Student: The target is a DUF4304 domain-containing protein from Thermomonosporaceae: MTDAPGRGPTPYDPQRYDELTKGVATLLAQAAPAGWKRIDMKALMTVGVSDVALTVVLRDGTSPQMELPRDVIGMLGELRSMMYRPGEGTWLSMRLMMDPPGTYYTSFNNDYDPLWEPELTAGEWSADLAAFPRDDEHVPGWLRDRLQEAR

The starting binder is this nanobody: QVQLQESGGGLVQPGGSLRLSCAASGFTFRFYYMSWVRQAPGEGREWVSYISGRGGYKYYADSVKGRFTIARDNVKNTLYLLMDSLKSDDTAVYYCARVLYPGYSPESLEGYAVWGQGTQVTVSS

Structure prediction before any mutation:
Amino acid sequence: MTDAPGRGPTPYDPQRYDELTKGVATLLAQAAPAGWKRIDMKALMTVGVSDVALTVVLRDGTSPQMELPRDVIGMLGELRSMMYRPGEGTWLSMRLMMDPPGTYYTSFNNDYDPLWEPELTAGEWSADLAAFPRDDEHVPGWLRDRLQEAR
Amino acid sequence: QVQLQESGGGLVQPGGSLRLSCAASGFTFRFYYMSWVRQAPGEGREWVSYISGRGGYKYYADSVKGRFTIARDNVKNTLYLLMDSLKSDDTAVYYCARVLYPGYSPESLEGYAVWGQGTQVTVSS
């Protein structure tokens, strides 16, 4: 058994999906400063790399830096694995937004360029497609271009 | 050829400070979480700290929290460990390592793809 959540596809499990999304929201709320009124997490992920941006807005209008709880990336990797659809891949970025006392919603991006800054190499994109394969018709044009770049 | 080379170790008295460096080459440094791991004589490897690719998220083992600071310079492709308030228990070879995927537990050996050669830190009077 691997200890590496997000290394490749797993079966969808709706109870586990709910546990993971609620668990991430809970960890973010626990990490946020007292008086928060919005938490916004945007996660860009492949099998090999991740980039998570957290924004918290407090009721007093300030936006202090917020820590990312250590377990969140592994939990998101598990979500990527179970949300894989054969031939269609999995999501490339996701967003979780929260309002007090704990209402949250998520959105997932399967096909649009997530706009990594700086851009990932062809090797990093190829590794993700090896772990989460897509049929040729489901490889977006921007991704095909990235796979062919020599940088 | 991915390469990591540590430097900055040495002999220091208890309560002293050191700064370790790790020069990275052969890969796009800023994409990867990087980790410090140490190995005391006769012991297994112990995770010390790791840092996100952009440097915004830093994590520490309980044994070093408050005393050590991890940092990175993505222009110079260099990872740092600033060690303060050193104790005899900190005596070890310190390694830098590239994190394969940050969803791995930092304590897991599976989580590290590339290792440096290590730098010796010795804390004694």

Where do they meet?

Tutor: The structures are predicted, and every binding outcome is computed from them rather than measured. Numbering is sequential along each chain, with no antibody scheme. In the binder's CDR1, Phe31 lies against the target's Pro118, Leu120 and Glu124. In CDR2, Arg54 forms a salt bridge with target Asp51, while Tyr57 and Tyr59 hydrogen-bond to the target's backbone. In CDR3, Tyr101 meets a nonpolar patch around target Val47, and Pro106 and Glu107 engage target Arg70.

Student: Should the Y104I variant bind worse than the start?

Tutor: No, it is predicted to bind better, and it becomes the reference, our best design so far. Tyr104 in CDR3 only grazes target Asp3, whereas isoleucine settles against Asp3 and Ala4. A wholly nonpolar side chain may suit this N-terminal stretch better.

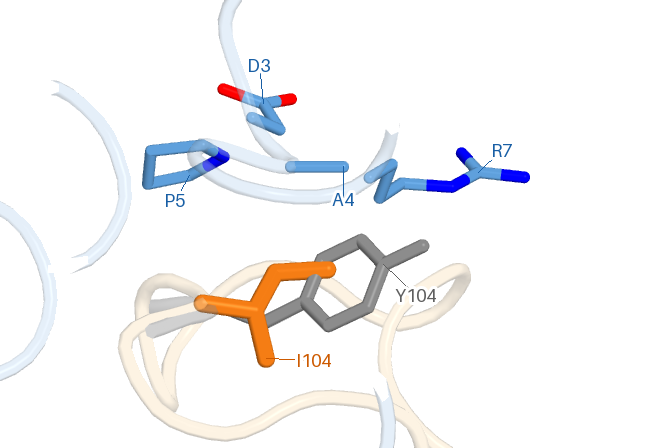
Y104I beside target Asp3, Ala4, Pro5 and Arg7, with the old side chain gray, the new one orange and target residues blue. The close-ups each come from a single predicted structure, whose polar contacts are dashed; a bond that most other predictions lack is treated as absent in the text.

Student: Does Y33L leave the target bound more firmly than the reference does?

Tutor: No, far less firmly, by prediction. Tyr33 in CDR1 lightly touches the target's Ser50, Leu68 and Ile73, and with leucine the binder cannot be placed reliably. Such faint contacts hardly explain the drop, though the ring may support neighbouring binder loops.

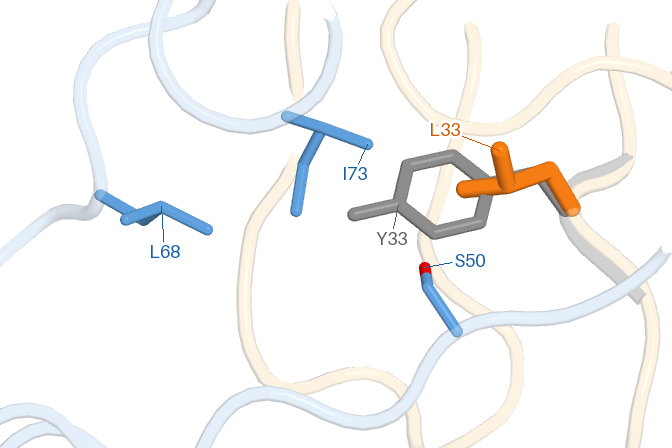
Y33L laid onto the reference pose, with target Ser50, Leu68 and Ile73.

Student: Does L100F favour or disfavour binding?

Tutor: It strongly disfavours predicted binding. Leu100 in CDR3 brushes target Gly48, and phenylalanine adds only a glancing touch on Val47. Meanwhile, binder Ile104 loses its packing against target Asp3 and Ala4, as does binder Tyr57 against Val52. The larger ring perhaps shifts the loop.

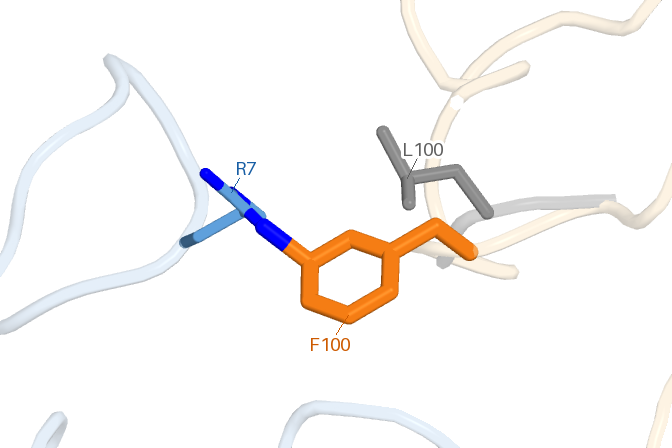
L100F with target Arg7.

Student: True or false: P106L would outperform the reference.

Tutor: False, it is expected to underperform. Pro106 in CDR3 rests against target Arg70, while leucine finds no lasting contact, and binder Ile104 slips off target Asp3. Proline restricts the backbone, which may hold this turn in place.

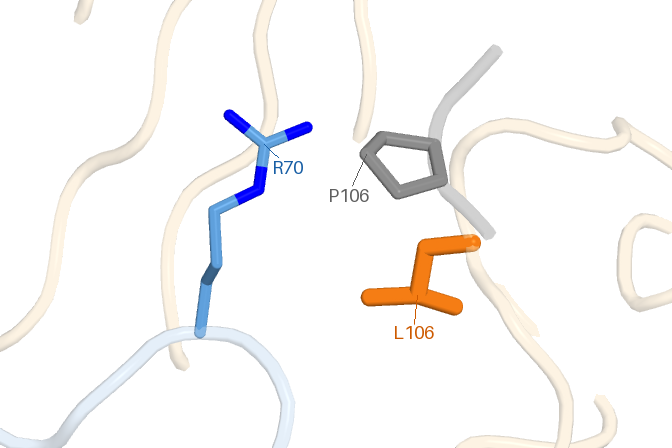
P106L with target Arg70.

Student: Is binding better after F31R, or not?

Tutor: It is predicted to be much worse. Phe31 sits against the target's Val49, Pro118, Leu120 and Glu124. Arginine keeps most of that, adding a salt bridge to Glu124 and hydrogen bonds to the backbone of Pro118 and Glu119, but the binder's Arg54, Tyr57 and Ile104 each lose some packing. The new bonds may not repay the cost of stripping water from a charge in a largely nonpolar patch.

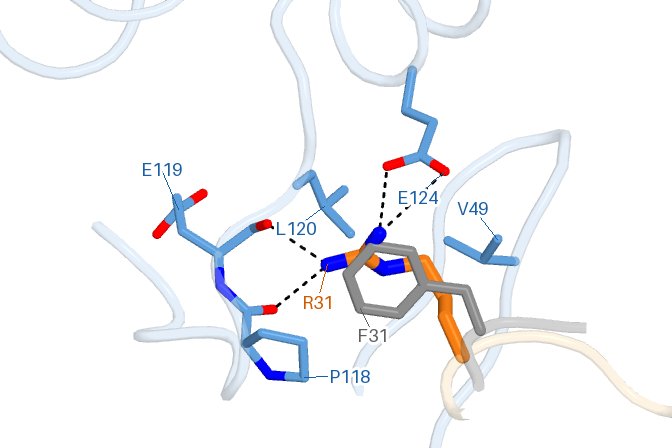
F31R with target Val49, Pro118, Glu119, Leu120 and Glu124.

Student: Say we put Y101A into the binder. Gain, loss, or no real change?

Tutor: A large predicted loss. Tyr101 leans on the target's Arg7 and Val47, which alanine scarcely reaches. The binder's Leu100 and Pro102 pick up contacts with target Arg7 and Met45 respectively, while its Tyr57 and Ile104 shed some. That rearrangement apparently cannot replace the ring's broad surface.

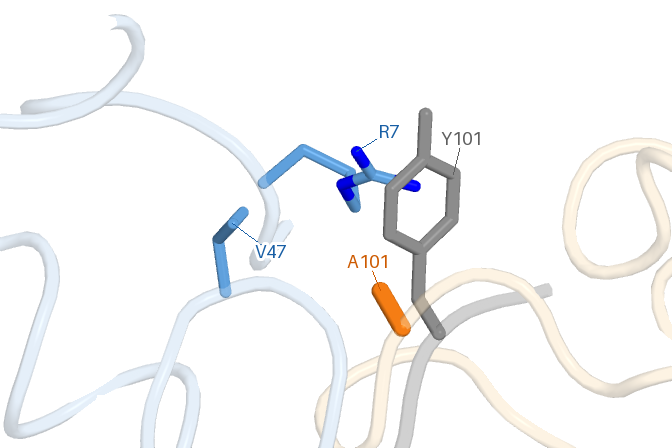
Y101A with target Arg7 and Val47.

Student: Should I104N bind worse than the reference?

Tutor: Yes, far worse in the prediction. Isoleucine lies against target Asp3 and Ala4, and with asparagine no dependable binding arrangement emerges. The two are similar in size, so polarity is the likelier problem. Ile104 stays.

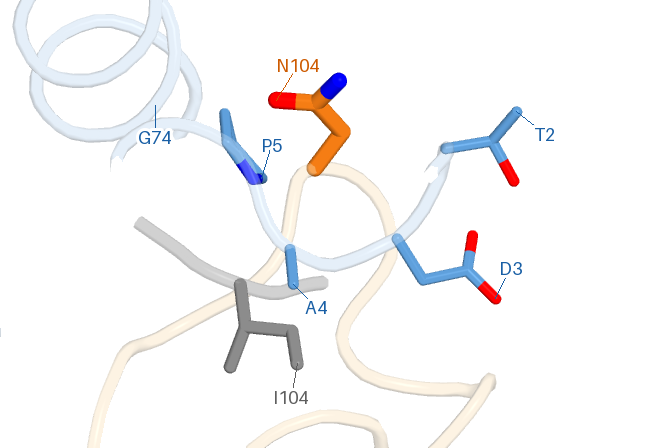
I104N laid onto the reference pose, with target Thr2, Asp3, Ala4, Pro5 and Gly74.

Student: Is the target held more firmly with E107T?

Tutor: No, it is modelled as held much less firmly. Glu107 makes a salt bridge with target Arg70. Threonine is shorter and uncharged, and the binder's placement becomes uncertain, suggesting that this charge pair anchors CDR3.

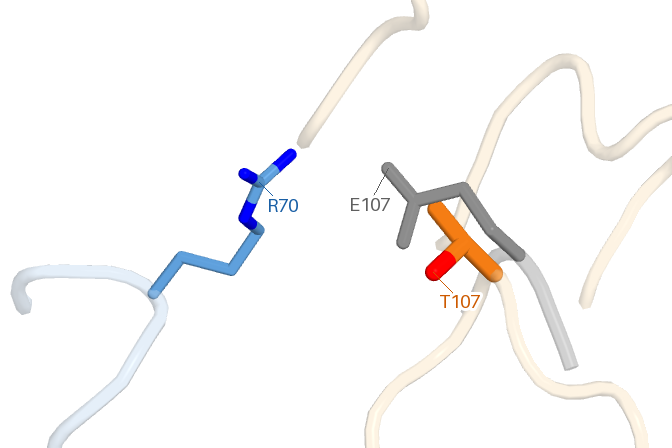
E107T with target Arg70.

Student: Comment on whether G56N favours or disfavours binding.

Tutor: It favours predicted binding, and joins Y104I in the reference. Gly56 in CDR2 has no consistent target contact. Asparagine just reaches Val52 on a target strand, while binder Ile104 loses its packing against target Asp3. These small changes do not explain the improvement.

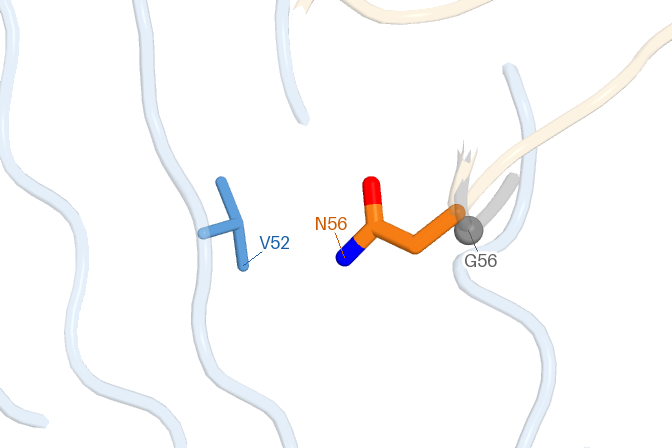
G56N with target Val52.

Student: True or false: Y33K would beat this new reference.

Tutor: False, it is predicted to fall far short. Tyr33 skims the target's Ser50 and Ile73, and lysine leaves the complex without a trustworthy pose. A flexible, charged chain is probably a poor substitute for a ring beside nonpolar Ile73.

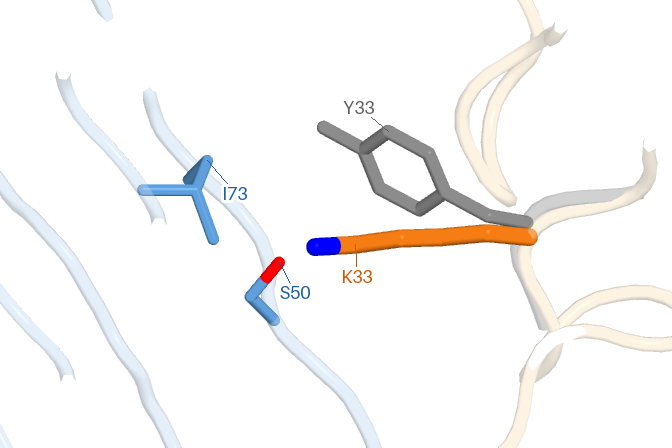
Y33K laid onto the reference pose, with target Ser50 and Ile73.

Student: Does binding improve after Y57N?

Tutor: No, the computed binding is far worse. Tyr57 lies against the target's Val52 and Leu68 and hydrogen-bonds to the Val52 backbone. Asparagine retains only the Leu68 contact. It can form hydrogen bonds too, but seems to lack the reach for this strand.

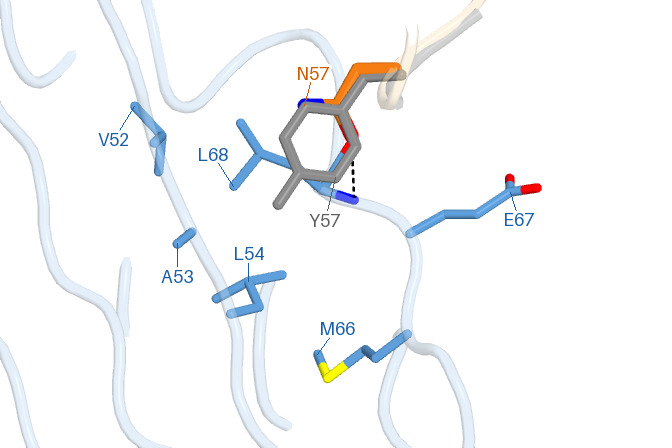
Y57N with target Val52, Ala53, Leu54, Met66, Glu67 and Leu68.

Student: Suppose this round brings I104F. Gain, loss, or no real change?

Tutor: No real change is predicted, so isoleucine stays. In this reference, Ile104 only grazes target Arg7, and phenylalanine has no persistent contact. Since tyrosine and asparagine both rank below isoleucine, the position appears to care more about nonpolar character than exact shape.

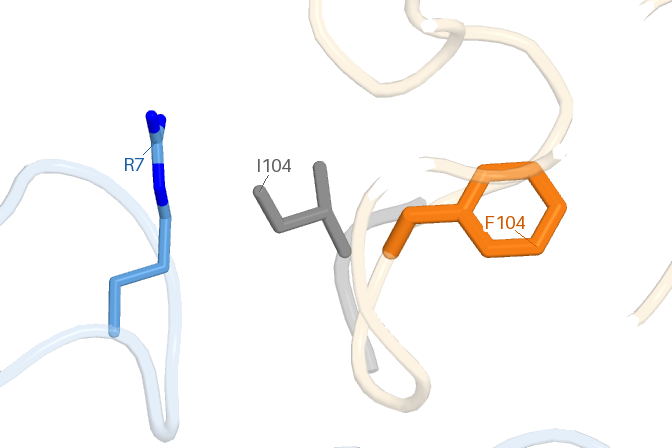
I104F with target Arg7.

Student: Should we expect G103Y to bind worse than the reference?

Tutor: No, it is expected to bind better, and the mutation is carried forward. Gly103 in CDR3 merely brushes the target's Ile73 and Gly74. Tyrosine fits among target Gly6, Met45, Val47 and Ser50, plus Ile73 and Gly77 on the helix, and hydrogen-bonds to the backbone of Thr46 and Val49. Binder Tyr33 also closes onto Ile73. The new ring seems to fill a mostly nonpolar hollow whose backbone groups offer partners for a hydroxyl.

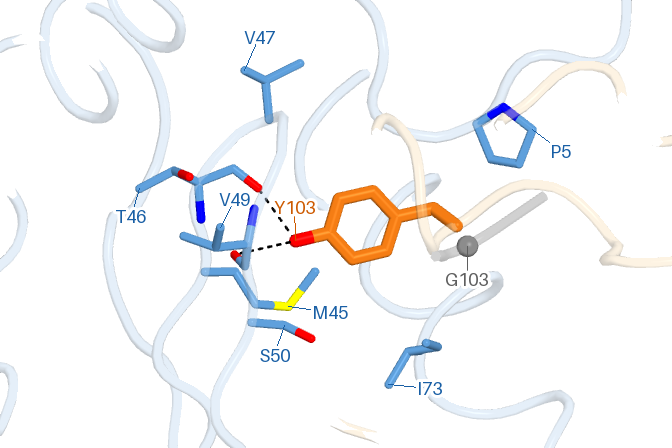
G103Y with target Pro5, Met45, Thr46, Val47, Val49, Ser50 and Ile73.

Student: Does R54K give a firmer hold on the target?

Tutor: No, the predicted hold is about as firm, and Arg54 stays. Lysine preserves the packing and salt bridge with target Asp51. It gives up arginine's hydrogen bond to the backbone of target Glu117, and binder Phe31 eases off target Pro118. Positive charge looks like the main requirement here.

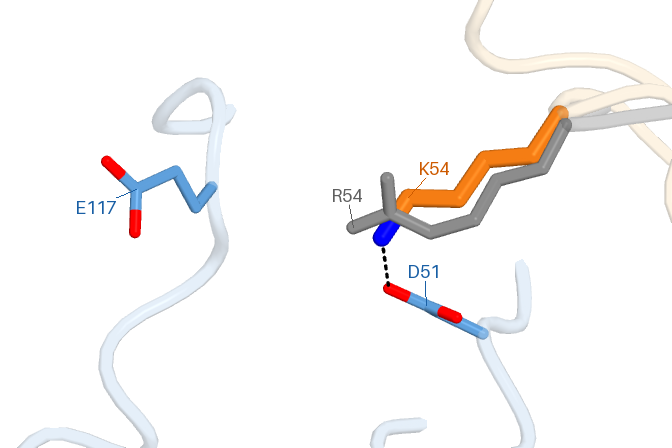
R54K with target Asp51 and Glu117.

Student: Is F31Y favourable or unfavourable for binding?

Tutor: Unfavourable, as computed. Phe31 rests on the target's Pro118, Leu120 and Glu124. Tyrosine loses Glu124 but adds Val49, Trp116 and Glu119, with hydrogen bonds to the backbone of Pro118 and Glu119. The contacts alone do not account for the decline. As with arginine, burying a polar group here may cost more than it returns.

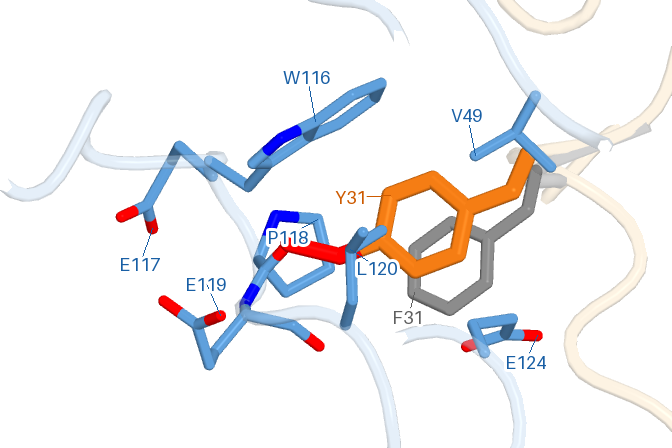
F31Y with target Val49, Trp116, Glu117, Pro118, Glu119, Leu120 and Glu124.

Student: True or false: Y33S would outperform the reference.

Tutor: False, it is predicted to underperform by a wide margin. Tyr33 now presses against target Ile73, while serine keeps no stable contact. The binder's Phe31, Asn56 and Pro102 gain contacts, but its Tyr50 comes off target Arg70, and its Arg54 and Tyr57 lose hydrogen bonds to the target's backbone. Together with leucine and lysine, this suggests that the ring organises the surrounding interface.

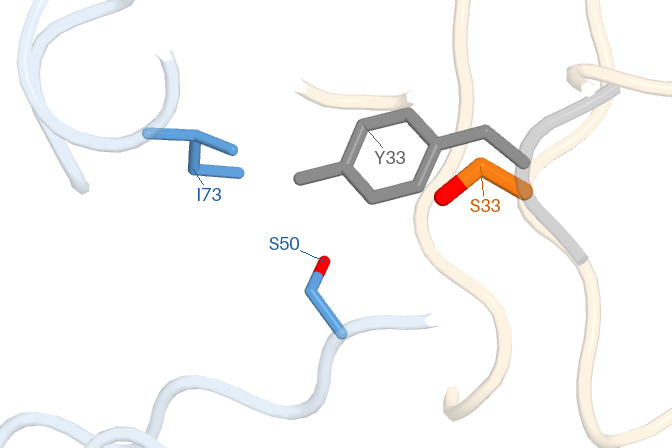
Y33S with target Ser50 and Ile73.

Student: Which design ranks best overall?

Tutor: The one carrying Y104I, G56N and G103Y. Its predicted binding is far better than the start's, and its interface is modelled with confidence. Its sequence is: QVQLQESGGGLVQPGGSLRLSCAASGFTFRFYYMSWVRQAPGEGREWVSYISGRGNYKYYADSVKGRFTIARDNVKNTLYLLMDSLKSDDTAVYYCARVLYPYISPESLEGYAVWGQGTQVTVSS

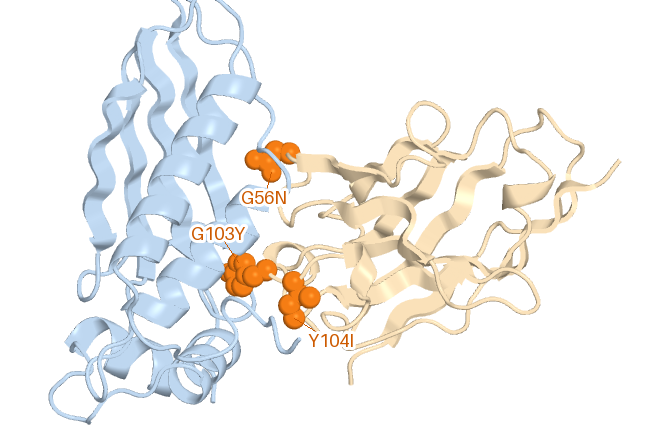
The whole final complex, with the target pale blue, the binder pale orange and the side chains that differ from the start as orange spheres.

Student: What does this target want from a binder?

Tutor: The predictions favour aromatic rings over its nonpolar surface: binder Tyr103 between target Met45, Val47 and Ile73, Tyr101 on Arg7 and Val47, Tyr33 beside Ile73, and Tyr57 along Val52 and Leu68. They favour complementary charges, with binder Glu107 facing target Arg70 and either arginine or lysine at binder position 54 facing Asp51. They also prefer the binder's Phe31 against target Pro118 and Leu120, a nonpolar residue at binder position 104, and asparagine over glycine at 56.

They argue against polar replacements at binder positions 31 and 104, against trading away the rings at 33, 57 and 101, and against removing the charge at 107. Leu100 and Pro106 are also worth keeping, since even residues with little target contact can matter to predicted binding.